User: A tryptophan sits among the helical residues of this site on the phage gp6-like head-tail connector protein from Enterobacterales. What makes a nanobody suit that surface?

Target: MRTTRVTLRLSRAVSDVMLDDIKAIIPADALQVFINQLDETHYATLECIQTEQNCSLIASALVVWRLLGHIKSLTYRNGDVLRDVSDASQFQIFTMLRAPLTVLAVH

Starting nanobody: QVQLQESGGGLVQAGGSLRLSCAASGSKISFLNTGWYRQAPGKQRELVAVINYEETDYADSVKGRFTISRDNAKNTVYLQMDSLRPEDTAVYYCNAIAVGRPLGVYWGQGTQVTVSS

The two are predicted to dock like this:
């Protein structure tokens, strides 16, 4: 399988809660983290290799943090498609994370 | 920490049924995001069903045939598999995500399901 990457863009508030969790559950060699300290909305950009296991673990973590009230919105972008997916199921999030060139913004 | 023990796998003819169990220890199952995954030989492990608190969801390939449920008194998650097909043949794994900092990620050892024609 060719290695492709999914992009997560985290707000500062979400990063404060979730960034360490993602780093702990995804192997360090599969994850790159970029911080823009001046951007509260897209504070952290995570690029993760899109294995089924990595995408499954990220989807599960997103659902847990949404249930705890730490995530207020999810926005999906893939090419020209832009959608509010804040109510997406865990399987819908997983499927989105597996799609090539996906960016998921988490606020 | 959390330990997961799967059971209920076996050999069954197409059209038959099996019920898989995932018994949890070290945390109450009601505090976990739990899912069933499966892996056929030569394929990636795929997500089959999830249960969190009172929400469930399924892969399209199993909707209407598989049901995930939870018994909090027994601290156990179940996967009821009906109308089984040969393509359901796989090792089935229980997974749980526990709230914490960092989140705890736990896997069972897997149980083999084989569906014959």
């Amino acid at each position: 399988m060719r290695t492709t990457r999914v992009t997560l863009r985290l707000s500062r508030a979400v990063s404060d809660v979730m960034l360490d969790d993602i780093k702990a559950i995804i192997p360090a060699d599969a994850l790159q983290v970029f911080i823009n300290q001046l951007d509260e909305t897209h504070y952290a950009t995570l690029e993760c290799i899109q294995t089924e296991q990595n995408c499954s673990l990220i989807a599960s973590a997103l659902v847990v943090w949404r249930l705890l009230g730490h995530i207020k919105s999810l926005t999906y972008r893939n090419g020209d498609v832009l959608r509010d997916v804040s109510d997406a199921s865990q399987f819908q999030i997983f499927t989105m994370l597996r799609a090539p060139l996906t960016v998921l913004a988490v606020h | 920490q959390v330990q997961l023990q799967e059971s209920g796998g076996g050999l069954v003819q197409a059209g038959g049924s099996l019920r898989l169990s995932c018994a949890a220890s070290g945390s109450k199952i009601s505090f976990l995001n739990t899912g069933w995954y499966r892996q056929a030989p030569g394929k990636q492990r795929e997500l089959v069903a999830v249960i969190n608190y009172e929400e469930t969801d399924y892969a399209d390939s199993v909707k209407g045939r598989f049901t995930i449920s939870r018994d909090n008194a027994k601290n156990t998650v179940y996967l009821q598999m009906d109308s089984l097909r040969p393509e359901d043949t796989a090792v089935y794994y229980c997974n749980a995500i526990a709230v914490g900092r960092p989140l705890g990620v736990y896997w069972g050892q897997g149980t083999q399901v084989t569906v014959s024609s």

Model: The site combines a hydrophobic stretch, including V64, W65, L67 and L68, with acidic D20 and D21 and aromatic F91. All structures and binding effects here come from a model's predictions, not from measurement. Numbering is sequential along each chain, and edits are always on the binder.

User: What does Y58I/N95V/P102F do?

Model: It is predicted to bind far more weakly. Binder P102 rests against target A24, where phenylalanine may be too bulky, but the variant cannot be placed reliably, so the cause is uncertain.

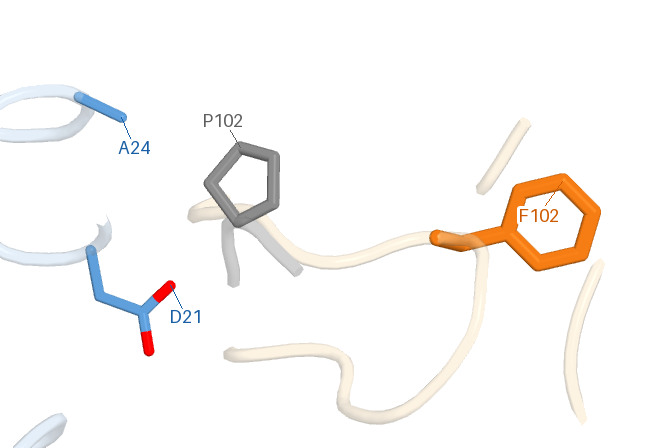
P102F laid onto the earlier pose near target D21 and A24, with old side chains gray, new ones orange and target residues blue. The close-ups each come from a single predicted structure, whose polar contacts are dashed; only those that persist from model to model count as bonds in the text.

User: And D57W/A59L/I97H?

Model: It comes out far behind in the prediction, with no dependable pose. The original D57 hydrogen-bonds to target S89, A59 meets target F91, and I97 lies against target S60 and V64. Larger or more polar replacements could disturb any of these.

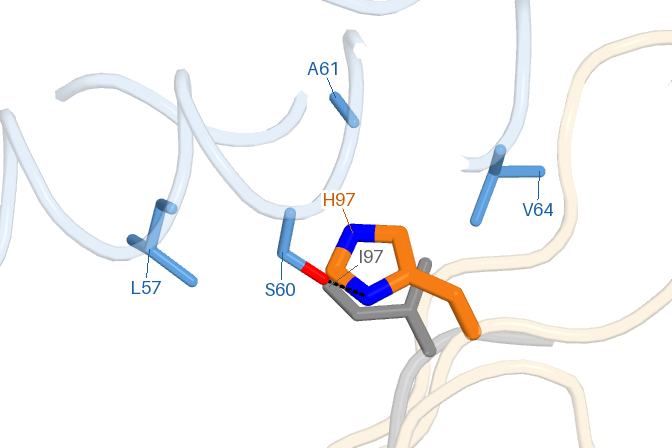
I97H near target S60 and V64.

User: What about N33Y/T34L/G100L?

Model: It is less likely to bind, by the model, and its position is unresolved. Tyrosine replaces an asparagine that touches target V64 and hydrogen-bonds to target Q90, and may not fit there.

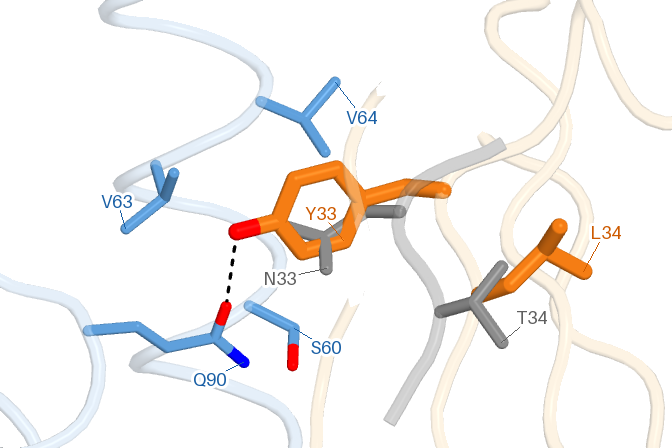
N33Y/T34L near target V64 and Q90.

User: How does V99R/G100V fare?

Model: It is predicted to bind more tightly and becomes the running best. Position 99 trades target L68 for V64, while V100 makes no lasting contact. New hydrogen bonds link binder N33, Y37 and L47 to target S60, S56 and E52, so the gain may be indirect.

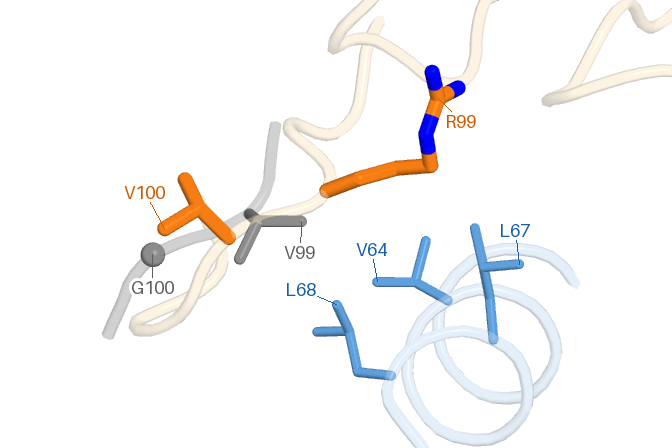
V99R/G100V near target V64 and L68.

User: What happens with N33L/Y53G?

Model: It falls behind the running best in the prediction. Leucine gives up the hydrogen bond to target S60 but touches S60, V63 and V64. Glycine removes the tyrosine's contact with target L67. Either trade could be responsible.

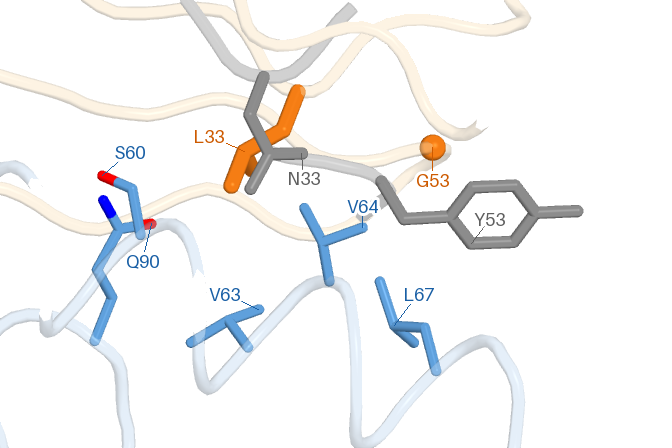
N33L/Y53G near target S60, V63, V64 and L67.

User: And A59L/N95K/L103Y?

Model: Binding is predicted to be much weaker, and no reliable pose emerges. Binder L103 nestles against target D21, A61 and W65, its backbone hydrogen-bonded to D21. Tyrosine may overfill that space, though lysine also adds a charge near hydrophobic target L57.

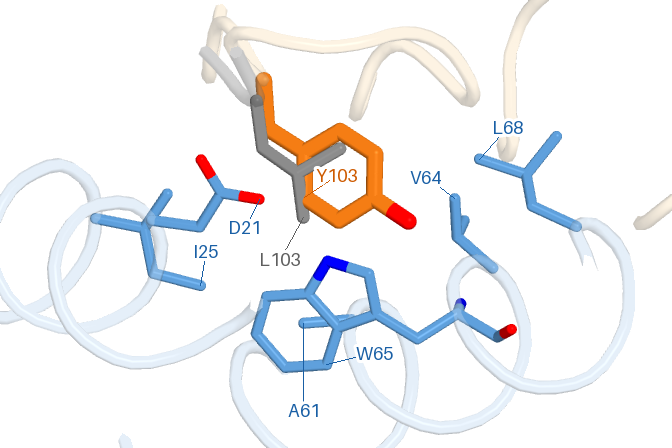
L103Y laid onto the earlier pose near target D21, A61 and W65.

User: What about N33L/P102V?

Model: It comes out far ahead in the prediction and is the new running best. L33 again meets target S60, V63 and V64, while V102 reaches target D20 and A24, where proline only grazed D21. The binder shifts, bringing its L32 onto target V64 and L68 and ending a close approach between its E46 and the like-charged target E52. Since N33L also appears in a losing variant, its partner edit seems to matter.

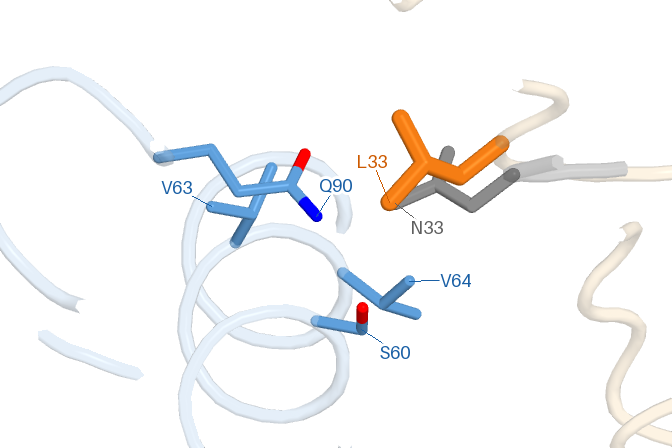
N33L near target S60, V63 and V64.

User: What does N52V/Y53G/G104Q do?

Model: The model finds it more likely to bind, so all three edits join the running best. V52 keeps the asparagine's contact with target L67 and adds V63, a nonpolar match, and binder L32 also gains L67. Y53 has no steady contact by now, which may make its removal cheap. Q104 has none either.

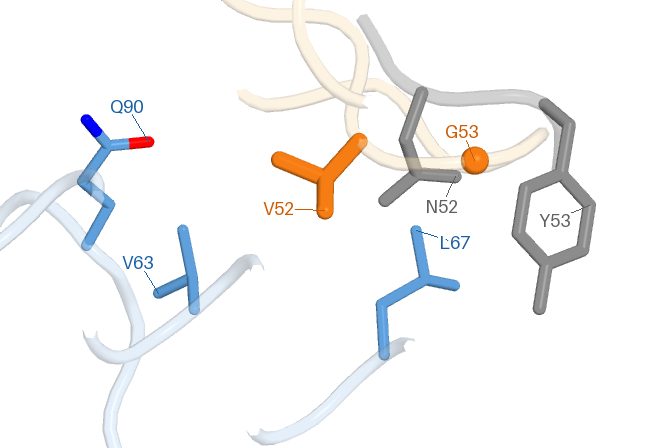
N52V/Y53G near target V63 and L67.

User: And L32W/L103Y?

Model: It is far less likely to bind, by the model, and finds no convincing placement. The two leucines cover target V64, L67 and L68, and A61 and W65, respectively. Aromatic rings may be too large for those spots.

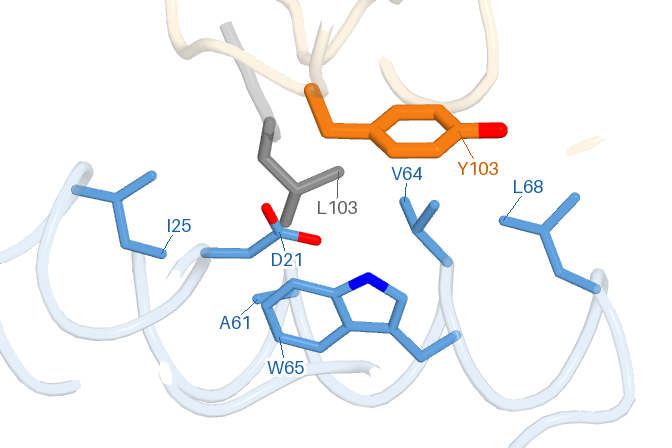
L103Y near target D21, A61 and W65.

User: How about L32Y/V52I?

Model: It is predicted to bind far more weakly. Y32 keeps the leucine's partners, and I52 adds target V64. Binder Q44 loses its hydrogen bond to target R98, while binder D57 gains one to S89. These contacts do not explain so large a drop.

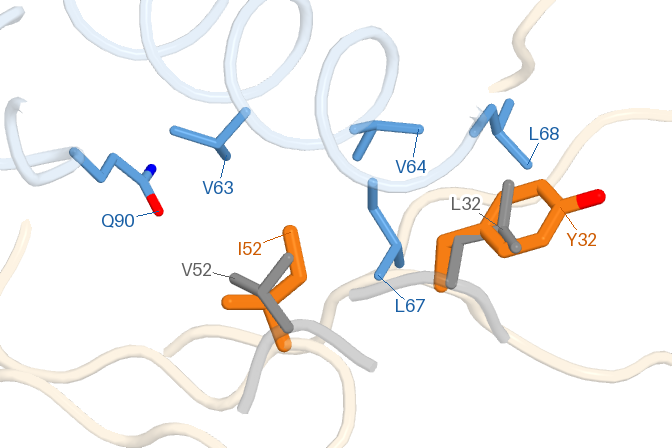
L32Y/V52I near target V63, V64, L67 and L68.

User: What happens with G53R/V102A/L103I?

Model: It lands far behind in the prediction. A102 loses target D20 and A24, presumably being too short. I103 keeps the leucine's contacts and adds target I25. R53 reaches target L67, but binder V52 loses it, and the Q44 bond goes too.

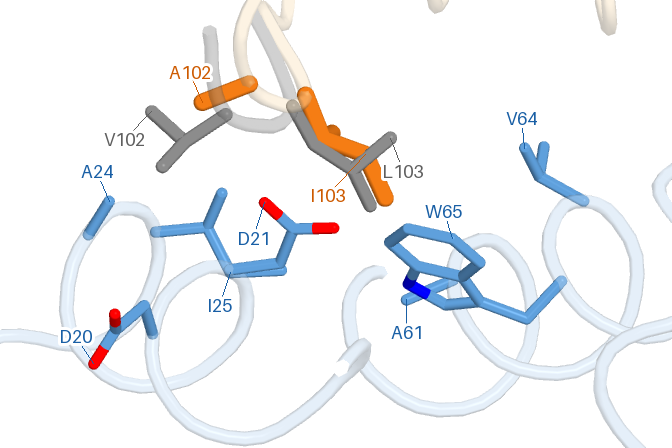
V102A/L103I near target D20, A24 and W65.

User: And D57S/I97V/V102S?

Model: Predicted binding weakens sharply. All three side chains get smaller or more polar: S57 only brushes target F91, V97 keeps target V64 but loses S60, and S102 lets go of target D20 and A24. The thinner packing plausibly adds up.

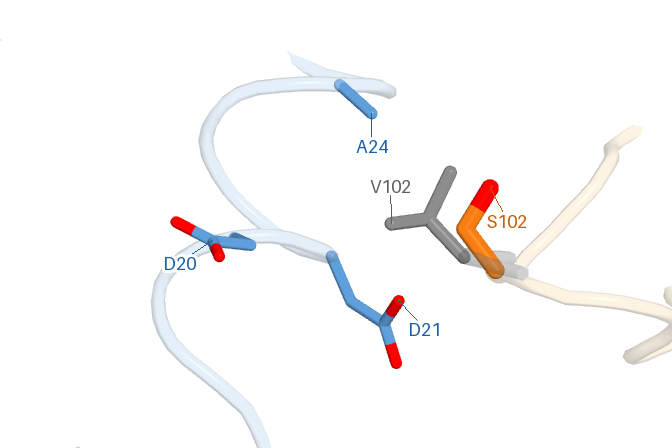
V102S near target D20, D21 and A24.

User: What about V50L/V102Y/L103N?

Model: The model makes it much less likely to bind. L50 gains target Q90, but Y102 loses target D20 and A24, so extra size does not preserve that contact. N103 keeps the backbone bond but loses target A61, and its amide probably suits W65 poorly.

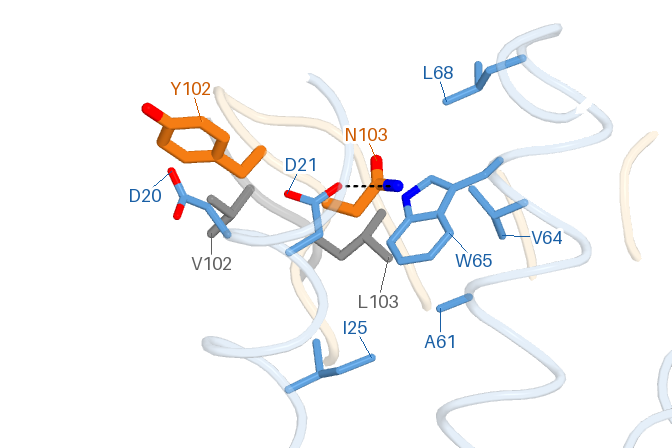
V102Y/L103N near target D20, A61 and W65.

User: How does A59S/I97P fare?

Model: It trails far behind in the prediction, without a trustworthy pose. Serine puts a hydroxyl where alanine meets target F91. Proline replaces the isoleucine against target S60 and V64 and may distort the base of CDR3.

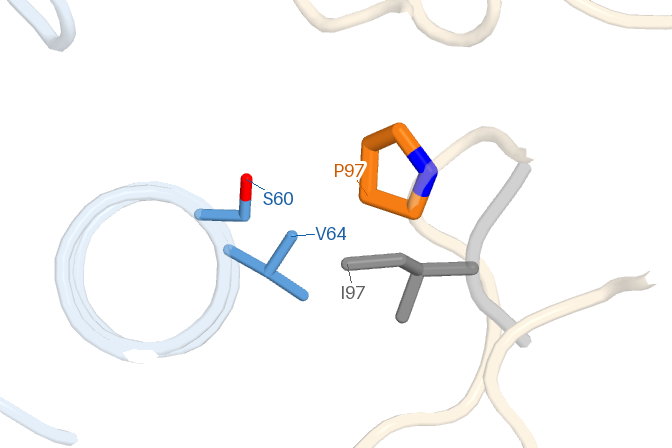
I97P near target S60 and V64.

User: And L33N/A59G/L103K?

Model: It is predicted to bind much more weakly and cannot be placed with confidence. The edits strip nonpolar side chains from target V64, F91 and W65. Lysine might pair with target D21, but burying its charge beside W65 would probably be costly.

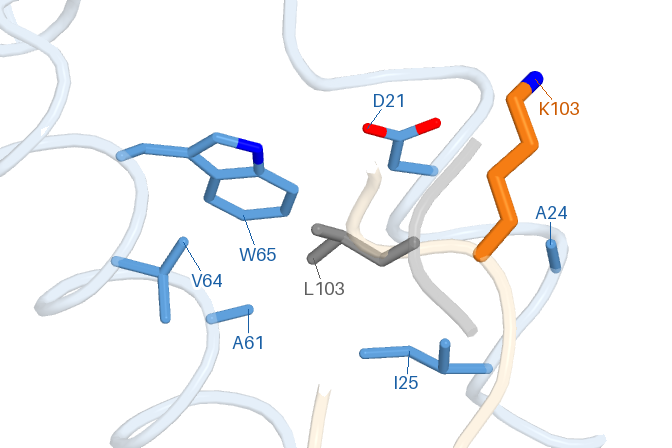
L103K near target D21, A61 and W65.

User: What does V50D/D57W/R101H do?

Model: It is far less likely to bind, by the model. W57 maintains contact with target F91, but binder L47 and A59 lose theirs, perhaps displaced by the large ring or the nearby D50 charge. The Q44 bond disappears. Position 101 only skims target D21 either way.

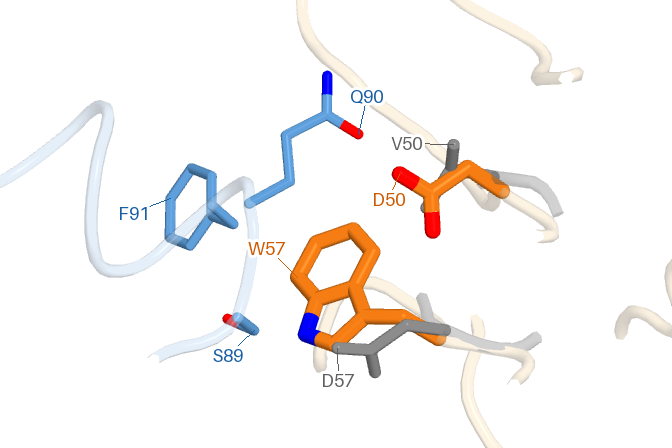
V50D/D57W near target S89, Q90 and F91.

User: What about Y58F/R99Y?

Model: It comes out well behind in the prediction, a large drop. In the running best, R99 forms a salt bridge with target D21 and hydrogen-bonds to the backbone of target V17. Tyrosine bonds to D21 but loses both the charge pairing and V17. That is the likelier cause, since position 58 hardly meets the target, though Q44 also loses target E52 and R98.

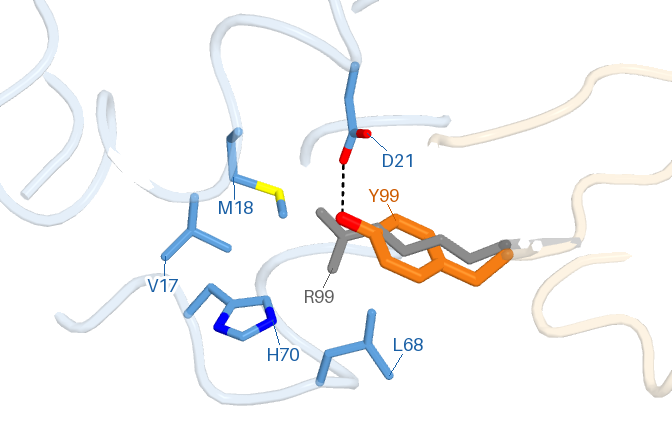
R99Y near target V17 and D21.

User: Which design is best overall, and what does this target want?

Model: The best carries N33L/N52V/Y53G/V99R/G100V/P102V/G104Q. It is predicted to bind far more tightly than the start, with a confidently modelled interface.

Final nanobody: QVQLQESGGGLVQAGGSLRLSCAASGSKISFLLTGWYRQAPGKQRELVAVIVGEETDYADSVKGRFTISRDNAKNTVYLQMDSLRPEDTAVYYCNAIARVRVLQVYWGQGTQVTVSS

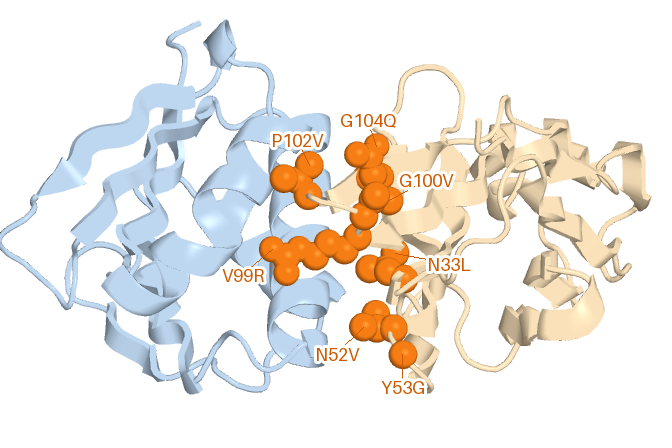
The final complex, with the target pale blue, the binder pale orange and side chains that differ from the start as orange spheres.

The predictions favor medium-sized aliphatic side chains along the target's helices. Binder L32, L33, V52 and I97 together cover target S60, V63, V64, L67 and L68, while binder V102 meets target D20 and A24, and L103 meets target A61 and W65. Target D21 suits an arginine at binder 99 and a backbone hydrogen bond from 103. At the edges, binder L47, D57 and A59 surround target F91, and binder Q44 bonds to target R98.

The predictions disfavor aromatics at binder 32, 102 and 103, smaller residues at 102, polar or charged ones at 103, and replacing I97 or A59. Every variant combines edits, so these preferences are inferred from combinations rather than established one position at a time.